# Fitting a nanobody to a DUF1579 family protein

How does a binder cover a surface that is both oily and charged? This site, on a DUF1579 family protein from Burkholderiales, is built mostly of strands, where methionines, small aliphatic groups and aromatic rings lie among acidic and other polar residues. Burying nonpolar surface is generally favourable, but a polar group stripped of its water needs a new partner.

Target sequence: MMEANAAKFEKPGTEHRALDIFEGKWITHGTIHAVGGEKAAEMHAVDQYEWLPGGFFMVHHVDARMDGVPAQSIEVIGYDAGRGCYVTRSYDDKGSSAEFTARLEGDNWEIDGEPMRFRGAFKDNAATLSGTWEQLGDGGKWTPWIDIELRKVT

Starting nanobody (VHH): QVQLVESGGGLVQAGGSLRLSCAASGYTSLIVGMGWYRQAPGKERELVAGIYTRSGKTYYADSVKGRFTISRDNAKNTVYLQMNSLKPEDTAVYYCAALVFGLVPRFYWGQGTQVTVSS

Backbone model:
């Protein structure tokens, strides 16, 4: 029997449509903190989210400067019904790629991984997404690392 | 930008020991882990050992477990690889690597240090 990664949906469902909250253009500011909590660096970005035709995948374009250095990437967000979560796949301008899992529960957007995770929420009638990247620290405790805020402009 | 400077390679007899060091500079607050890879002539680069920056959790390739120990001095942004009971099969260029968070997590690499184990 051939193993194939067949389509899992006949049409987009509630979990796909929930990604509408992202659609549009956002201006992003981030603050990176050292272990002791001191500000160590800044990030600025333009983040654009748009639907891939068909309504199953959200495409996220990132045009960023990290301490003044340009960086660009794309991220494709889809829903994995078997795992009950979103899966994100990202590709950058240096040939790197990565995969994360994520959840959108109410206004909360959470990205899971080790040794890092994101915890954030939409606010201001979905005009702002604010959150923190955390690193796993001593004793299994998550420690704050990068504060990020996206403000929707369109 | 993260820069990595390795030291400590050299020639040693089988059964001997070496200690490699790698100091990181630049945007070190974006480093989530550091480690060592090695590449012997005609072979692909392979993971040797790694350590997460804040948790200190370590991992090792099966071929070096019990013989190699990775450690980190967070104040100096430096990782060490203590290599004991060296075998000729450990002969390789050893590369320091840092896993750096950015838009996509990616590795930065040192220039490598030669380790040669004679029989």
């Amino acid at each position: 029997m051939m193993e194939a990664n067949a389509a899992k949906f006949e049409k987009p469902g509630t979990e796909h449509r929930a990604l509408d909250i992202f659609e549009g253009k956002w201006i992003t500011h981030g603050t990176i903190h050292a272990v002791g909590g001191e500000k160590a660096a800044e990030m600025h970005a333009v983040d654009q989210y748009e639907w891939l035709p068909g309504g199953f995948f959200m495409v996220h374009h990132v045009d960023a400067r990290m301490d003044g250095v340009p960086a660009q990437s794309i991220e494709v967000i889809g829903y994995d019904a078997g795992r009950g979560c979103y899966v994100t796949r990202s590709y950058d301008d240096k040939g790197s790629s990565a995969e994360f899992t994520a959840r959108l529960e109410g206004d909360n957007w959470e990205i899971d991984g080790e040794p890092m995770r994101f915890r954030g929420a939409f606010k201001d009638n979905a005009a702002t997404l604010s959150g923190t990247w955390e690193q796993l620290g001593d004793g299994g405790k998550w420690t704050p690392w990068i504060d990020i805020e996206l403000r929707k402009v369109t | 930008q993260v820069q990595l400077v390795e030291s400590g390679g050299g020639l040693v007899q089988a059964g001997g020991s070496l200690r490699l060091s790698c100091a990181a500079s630049g945007y070190t607050s974006l480093i989530v882990g550091m480690g060592w890879y090695r590449q012997a002539p005609g072979k692909e680069r392979e993971l040797v050992a790694g350590i997460y920056t804040r948790s200190g959790k370590t991992y090792y390739a099966d071929s070096v477990k019990g013989r190699f120990t990775i450690s980190r001095d967070n104040a100096k942004n430096t990782v060490y690889l203590q290599m004991n009971s060296l075998k000729p099969e450990d002969t390789a260029v050893y590369y320091c690597a840092a896993l750096v968070f950015g838009l996509v997590p990616r590795f930065y690499w040192g220039q490598g240090t030669q380790v040669t184990v004679s029989s």

Numbering runs sequentially along each chain, without an antibody scheme, and every mutation is in the binder. All structures and outcomes here are computed, and none has been checked by experiment. The starting design, which meets the target with all three CDR loops, is our first running best.

## 1. R54Q

Q: What does R54Q, in CDR2, do to complex formation?

A: Complex formation is predicted to be strongly disfavoured, so R54 stays. The arginine lies against target Q135 and W145 and hydrogen-bonds to T143 and the P144 backbone. Glutamine may be too short to do the same, but this variant cannot be placed reliably on the target, so its contacts are unknown.

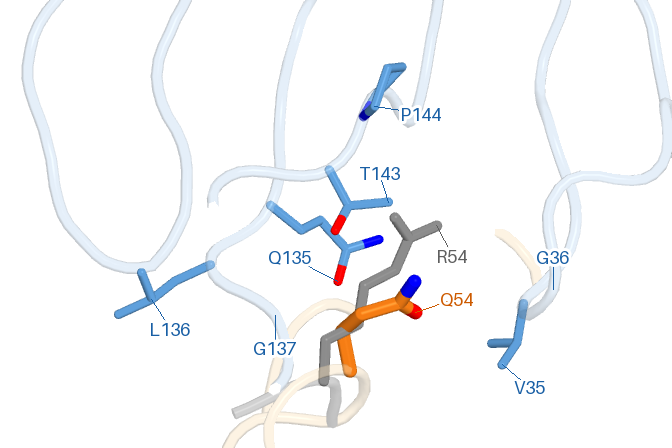
R54Q near target Q135, T143 and P144, with the old side chain gray, the new one orange and target residues blue. Dashes in these pictures mark polar contacts in a single prediction; the text follows the consensus of the predictions, so the two can differ.

## 2. G102F

Q: For binding, is G102F in CDR3 an upgrade or a downgrade?

A: A predicted upgrade, and the new running best. Glycine only grazes target M66, whereas phenylalanine rests on A64, R65, M66 and A71. The ring probably helps by covering this largely nonpolar patch. Other contacts shift too: binder Y27 gains target M66 and binder L30 gains target M43, while a few contacts elsewhere lapse.

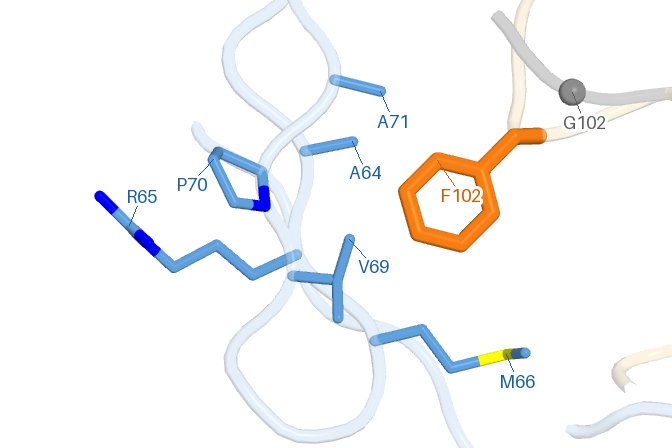
G102F beside target A64, R65, M66 and A71.

## 3. R54N

Q: Does the R54N variant bind less well than the running best?

A: Yes, less well in the model, and it is set aside. Asparagine touches target Q135 and G137 but gives up W145 and the hydrogen bonds to D138, T143 and P144. A short amide apparently cannot span this part of the site.

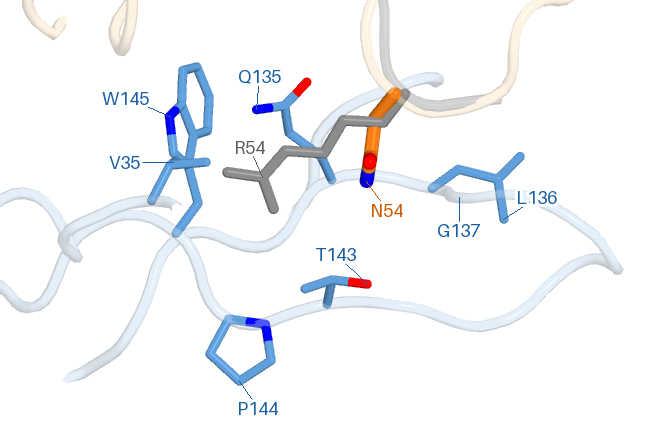
R54N with target Q135, G137, T143 and W145.

## 4. R106P

Q: Does the CDR3 variant R106P bind more or less avidly than the running best?

A: Far less avidly, by prediction, so R106 remains. Arginine forms salt bridges with target D92 and D93 and touches A71 and the like-charged K94. Proline keeps only the K94 contact. It offers the acidic residues no hydrogen-bond donor and also constrains the backbone, either of which could contribute.

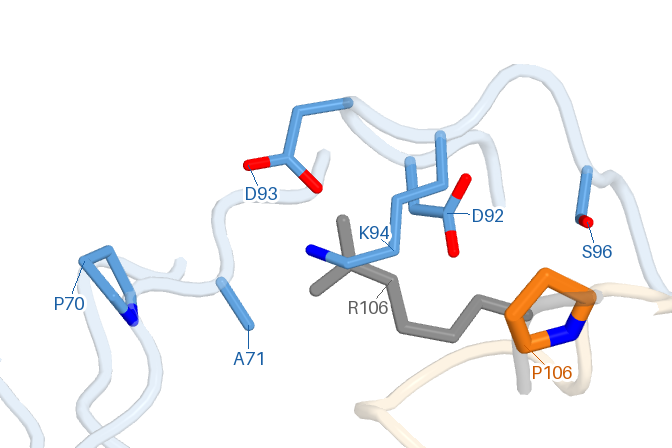
R106P near target A71, D92, D93 and K94.

## 5. R54Y

Q: Suppose we are deciding whether to order R54Y. Does it bind better or worse than the running best?

A: Worse; predicted binding drops, and we keep arginine. Tyrosine meets target V35, Q135 and T143, but the W145 contact and this position's hydrogen bonds disappear. Bulk alone seems a poor substitute for arginine's flexible reach and multiple donors.

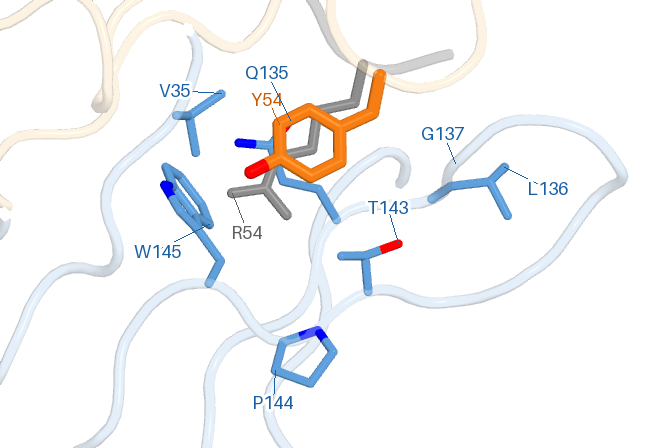
R54Y among target V35, Q135, T143 and W145.

## 6. S29N

Q: What follows for target engagement from S29N, in CDR1?

A: Probably no change in modelled engagement, so S29 stays. Asparagine preserves the backbone hydrogen bond to target W145, adds one to the K39 backbone and touches V35 and E38. Meanwhile binder Y27 loses target M66, and binder L30 loses target M43. The gains and losses may cancel.

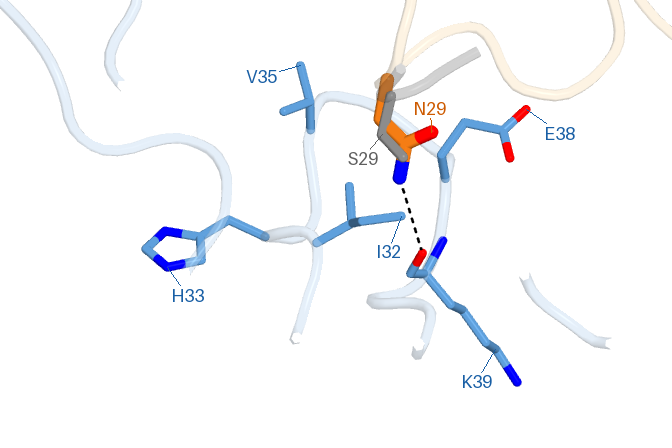
S29N beside target V35, E38 and K39.

## 7. R106L

Q: How does R106L affect complex formation?

A: It is predicted to be heavily disfavoured, and the running best stands. Leucine settles against target S90, Y91, D92 and S96, and the salt bridges to D92 and D93 vanish. A plausible cost is that it screens a carboxylate from water while supplying no polar partner.

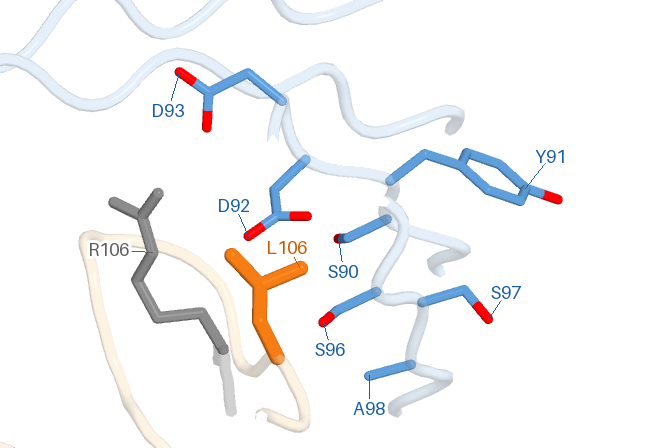
R106L with target S90, Y91, D92 and S96.

## 8. R54A

Q: Is R54A an upgrade or a downgrade for binding?

A: A computed downgrade, which is not carried forward. Of arginine's target partners, alanine retains only Q135, and neighbouring binder S55 no longer nestles against target L136. This suggests that the long side chain also helps to seat the adjoining stretch of CDR2.

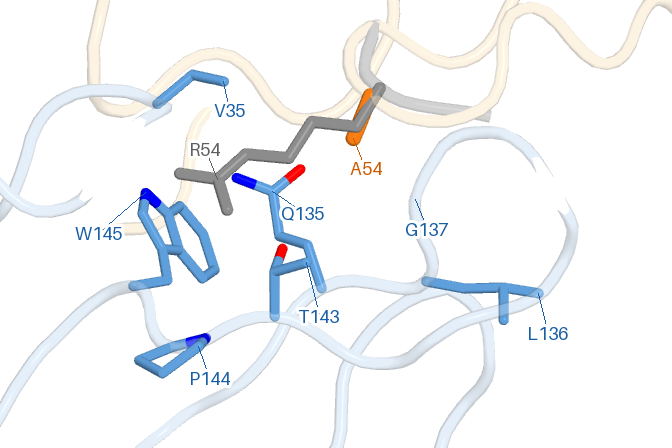
R54A near target Q135, L136 and W145.

## 9. L30S

Q: Does the CDR1 variant L30S bind less well than the running best?

A: Yes, it is expected to bind less well, so leucine stays. Leucine sits against target I32, M43 and M66, while serine merely brushes I32, M66 and W145. Farther away, binder F107 loses its backbone hydrogen bond to target S96. Serine is probably too small and polar to cover these hydrophobic side chains.

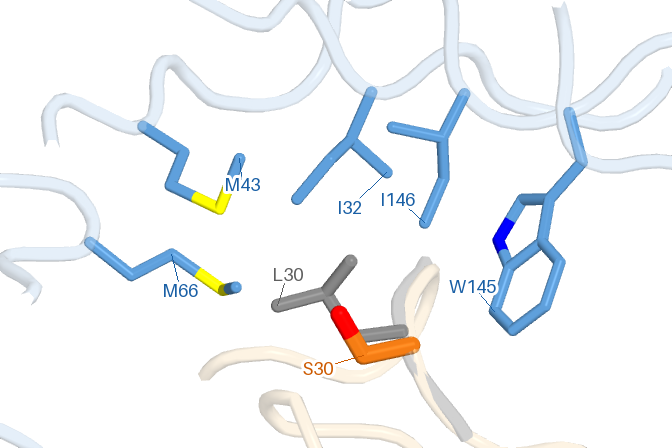
L30S facing target I32, M43, M66 and W145.

## 10. R106K

Q: Would you say R106K binds more or less avidly than the running best?

A: About equally avidly in the prediction, and the running best is unchanged. Lysine lies along target K94 and S96 without the salt bridges to D92 and D93. Those bridges therefore look dispensable, and the trouble with leucine and proline may lie more in their nonpolar character.

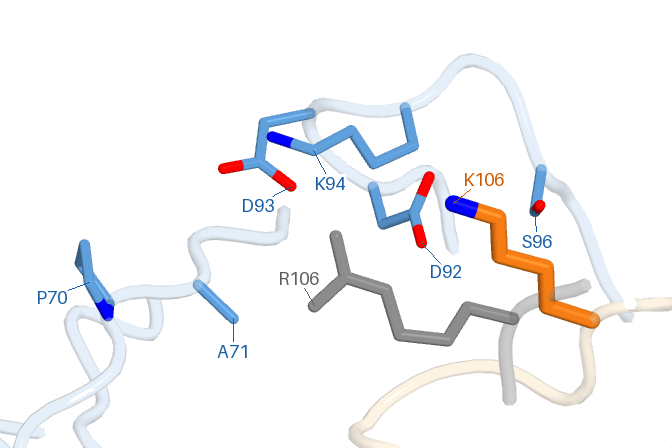
R106K near target D92, D93, K94 and S96.

## 11. G56Q

Q: If we order the CDR2 variant G56Q, should we expect better or worse binding?

A: Neither; predicted binding is about the same, and G56 remains. Neither glycine nor glutamine makes lasting contact with the target, which probably explains the indifference. A new contact between binder Q1 and target V69 brings no evident benefit.

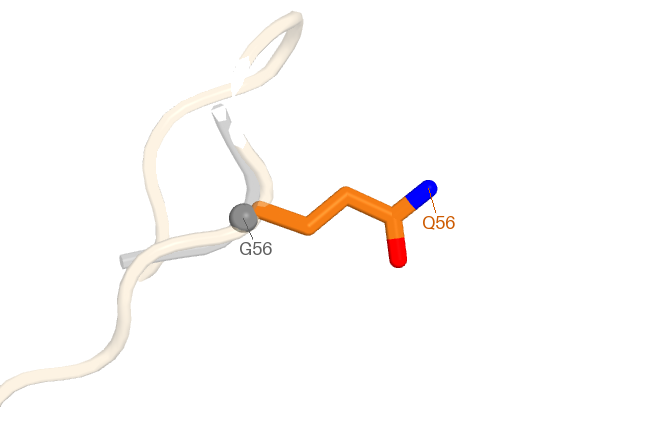
G56Q, with no target residue close enough to be drawn.

## 12. L103Y

Q: What is the consequence of L103Y, in CDR3, for target engagement?

A: Engagement is predicted to be stronger, and L103Y joins G102F in the running best. Leucine touches target M43 and A64. Tyrosine keeps both, extends to A45, D47, V62 and M66, and hydrogen-bonds to D47. It seems to suit this mixed surface, with a ring for the nonpolar residues and a hydroxyl for the carboxylate. Elsewhere, binder R54 gains target H33 and V35, while CDR1 gives up some contact with target M43 and M66.

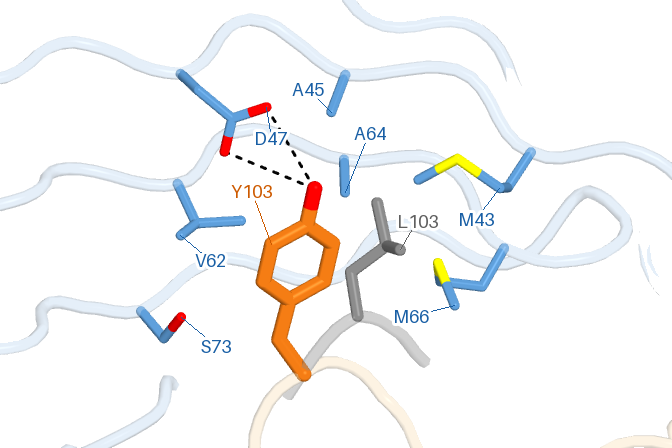
L103Y among target M43, A45, D47, V62 and A64.

## 13. F101V

Q: What happens to complex formation with F101V, also in CDR3?

A: It is predicted to be sharply disfavoured, so F101 is retained. Phenylalanine fits into a hydrophobic cluster of target M66, M116, W133, W145 and I146, of which valine reaches only M116 and W145. Both side chains are nonpolar, so the loss likely reflects the size and flat shape of the ring.

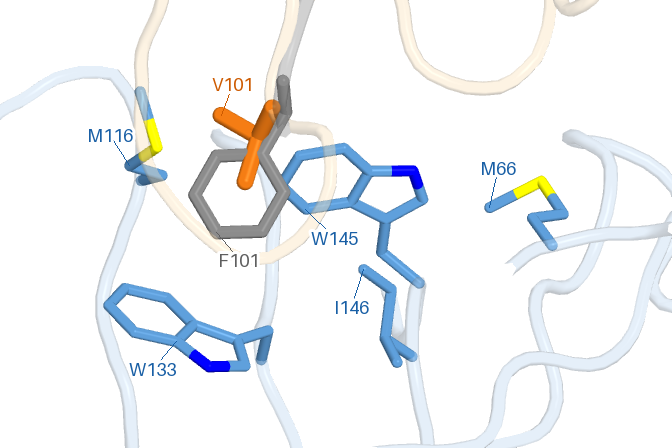
F101V with target M66, M116, W133, W145 and I146.

## 14. R106S

Q: Does R106S upgrade or downgrade binding?

A: Neither; it is a predicted sideways move, and arginine stays. Serine trades the salt bridges for hydrogen bonds to target D92 and S96, and binder F102 picks up target K94. A small, neutral side chain apparently suffices here if it is polar.

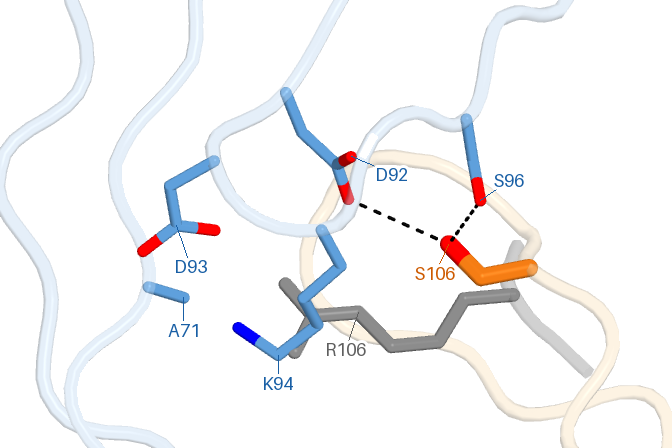
R106S beside target D92, D93, K94 and S96.

## 15. R54D

Q: Does R54D bind less well than the running best?

A: Yes, far less well in the model, and it is dropped. Here arginine hydrogen-bonds to target T143 and the backbones of H33, D138 and P144, while touching V35, Q135 and W145. Aspartate keeps only Q135. Besides being short, its carboxylate cannot donate hydrogen bonds and may be repelled by backbone carbonyl oxygens.

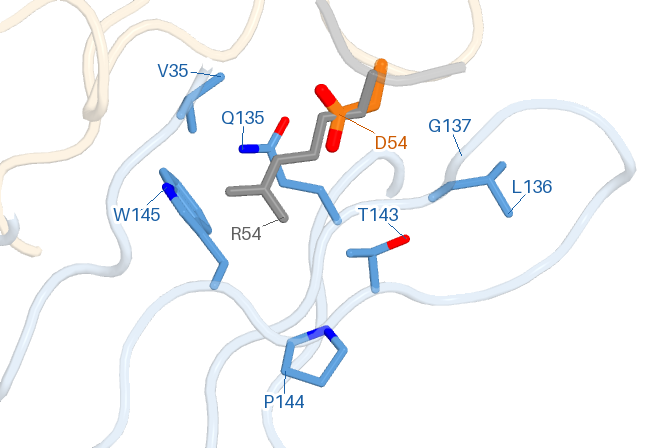
R54D near target V35, Q135, T143 and P144.

## 16. Y27F

Q: Is the CDR1 variant Y27F a more or less avid binder than the running best?

A: About equally avid, as computed, so Y27 is kept. Either ring leans on target D67 and V69. The hydroxyl seems to add little in this design.

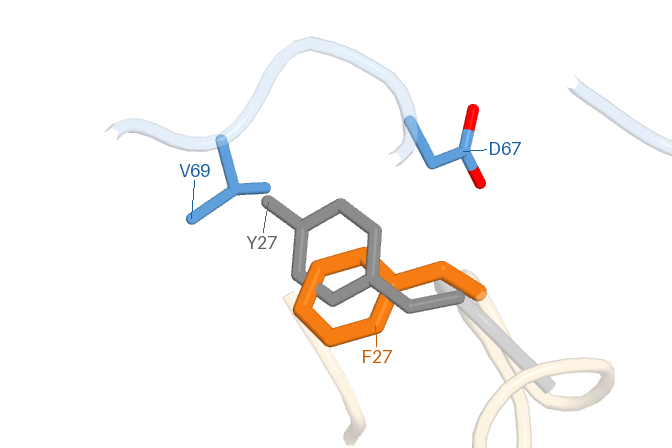
Y27F beside target D67 and V69.

## 17. L30Y

Q: Before ordering L30Y, should we expect it to bind better or worse than the running best?

A: Better; predicted binding improves, and the mutation is kept. Leucine touches target I32 and M66. Tyrosine leaves I32, holds on to M66 and reaches D67, forming a hydrogen bond with it. Binder V104 also gains target V62 and S73, though binder S29 and R54 lose hydrogen bonds to target W145 and H33, respectively. Taken with L30S, this suggests that a hydroxyl pays here when it is carried on a large side chain.

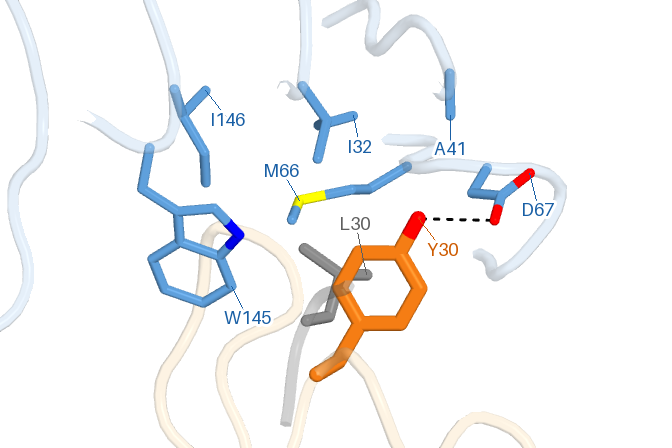
L30Y with target I32, M66 and D67.

## What the predictions favour

The best design overall is L30Y+G102F+L103Y. Its interface is modelled with confidence, and it is predicted to bind far better than the starting nanobody.

Final sequence: QVQLVESGGGLVQAGGSLRLSCAASGYTSYIVGMGWYRQAPGKERELVAGIYTRSGKTYYADSVKGRFTISRDNAKNTVYLQMNSLKPEDTAVYYCAALVFFYVPRFYWGQGTQVTVSS

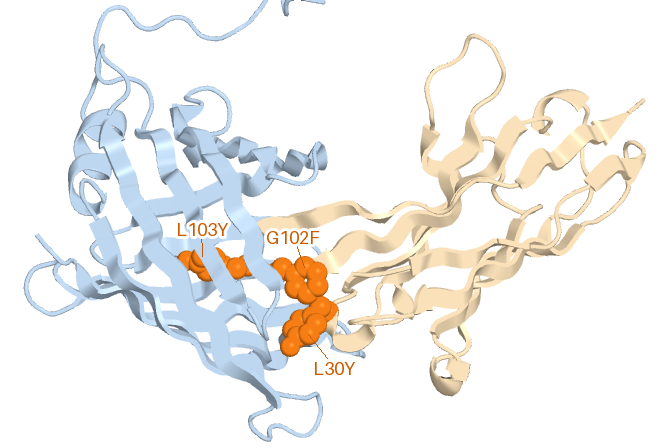
The final complex, with the target pale blue, the binder pale orange and the side chains of L30Y+G102F+L103Y as orange spheres.

The predictions favour aromatic rings on the target's nonpolar strands. Binder F101 occupies the cluster around target M116, W133 and W145. At binder position 102 phenylalanine is preferred to glycine, although its target partners shift, ending with V69. Where an acid borders the oily surface, tyrosine appears to serve both: binder Y103 hydrogen-bonds to target D47, and binder Y30 to target D67.

The binder's two interface arginines teach different lessons. Position 54 favours arginine over every replacement tried, probably because it can lie along target W145 while donating hydrogen bonds to T143 and the P144 backbone. Position 106, by target D92 and D93, seems to need only polarity, since lysine and serine do about as well. The single substitutions tried at binder positions 27, 29 and 56 make little difference.

In the binder, then, the predictions argue against shrinking residue 30 or 101, putting leucine or proline at 106, or replacing R54. They favour large side chains that cover the target's hydrophobic patches, with polar partners for the acids alongside.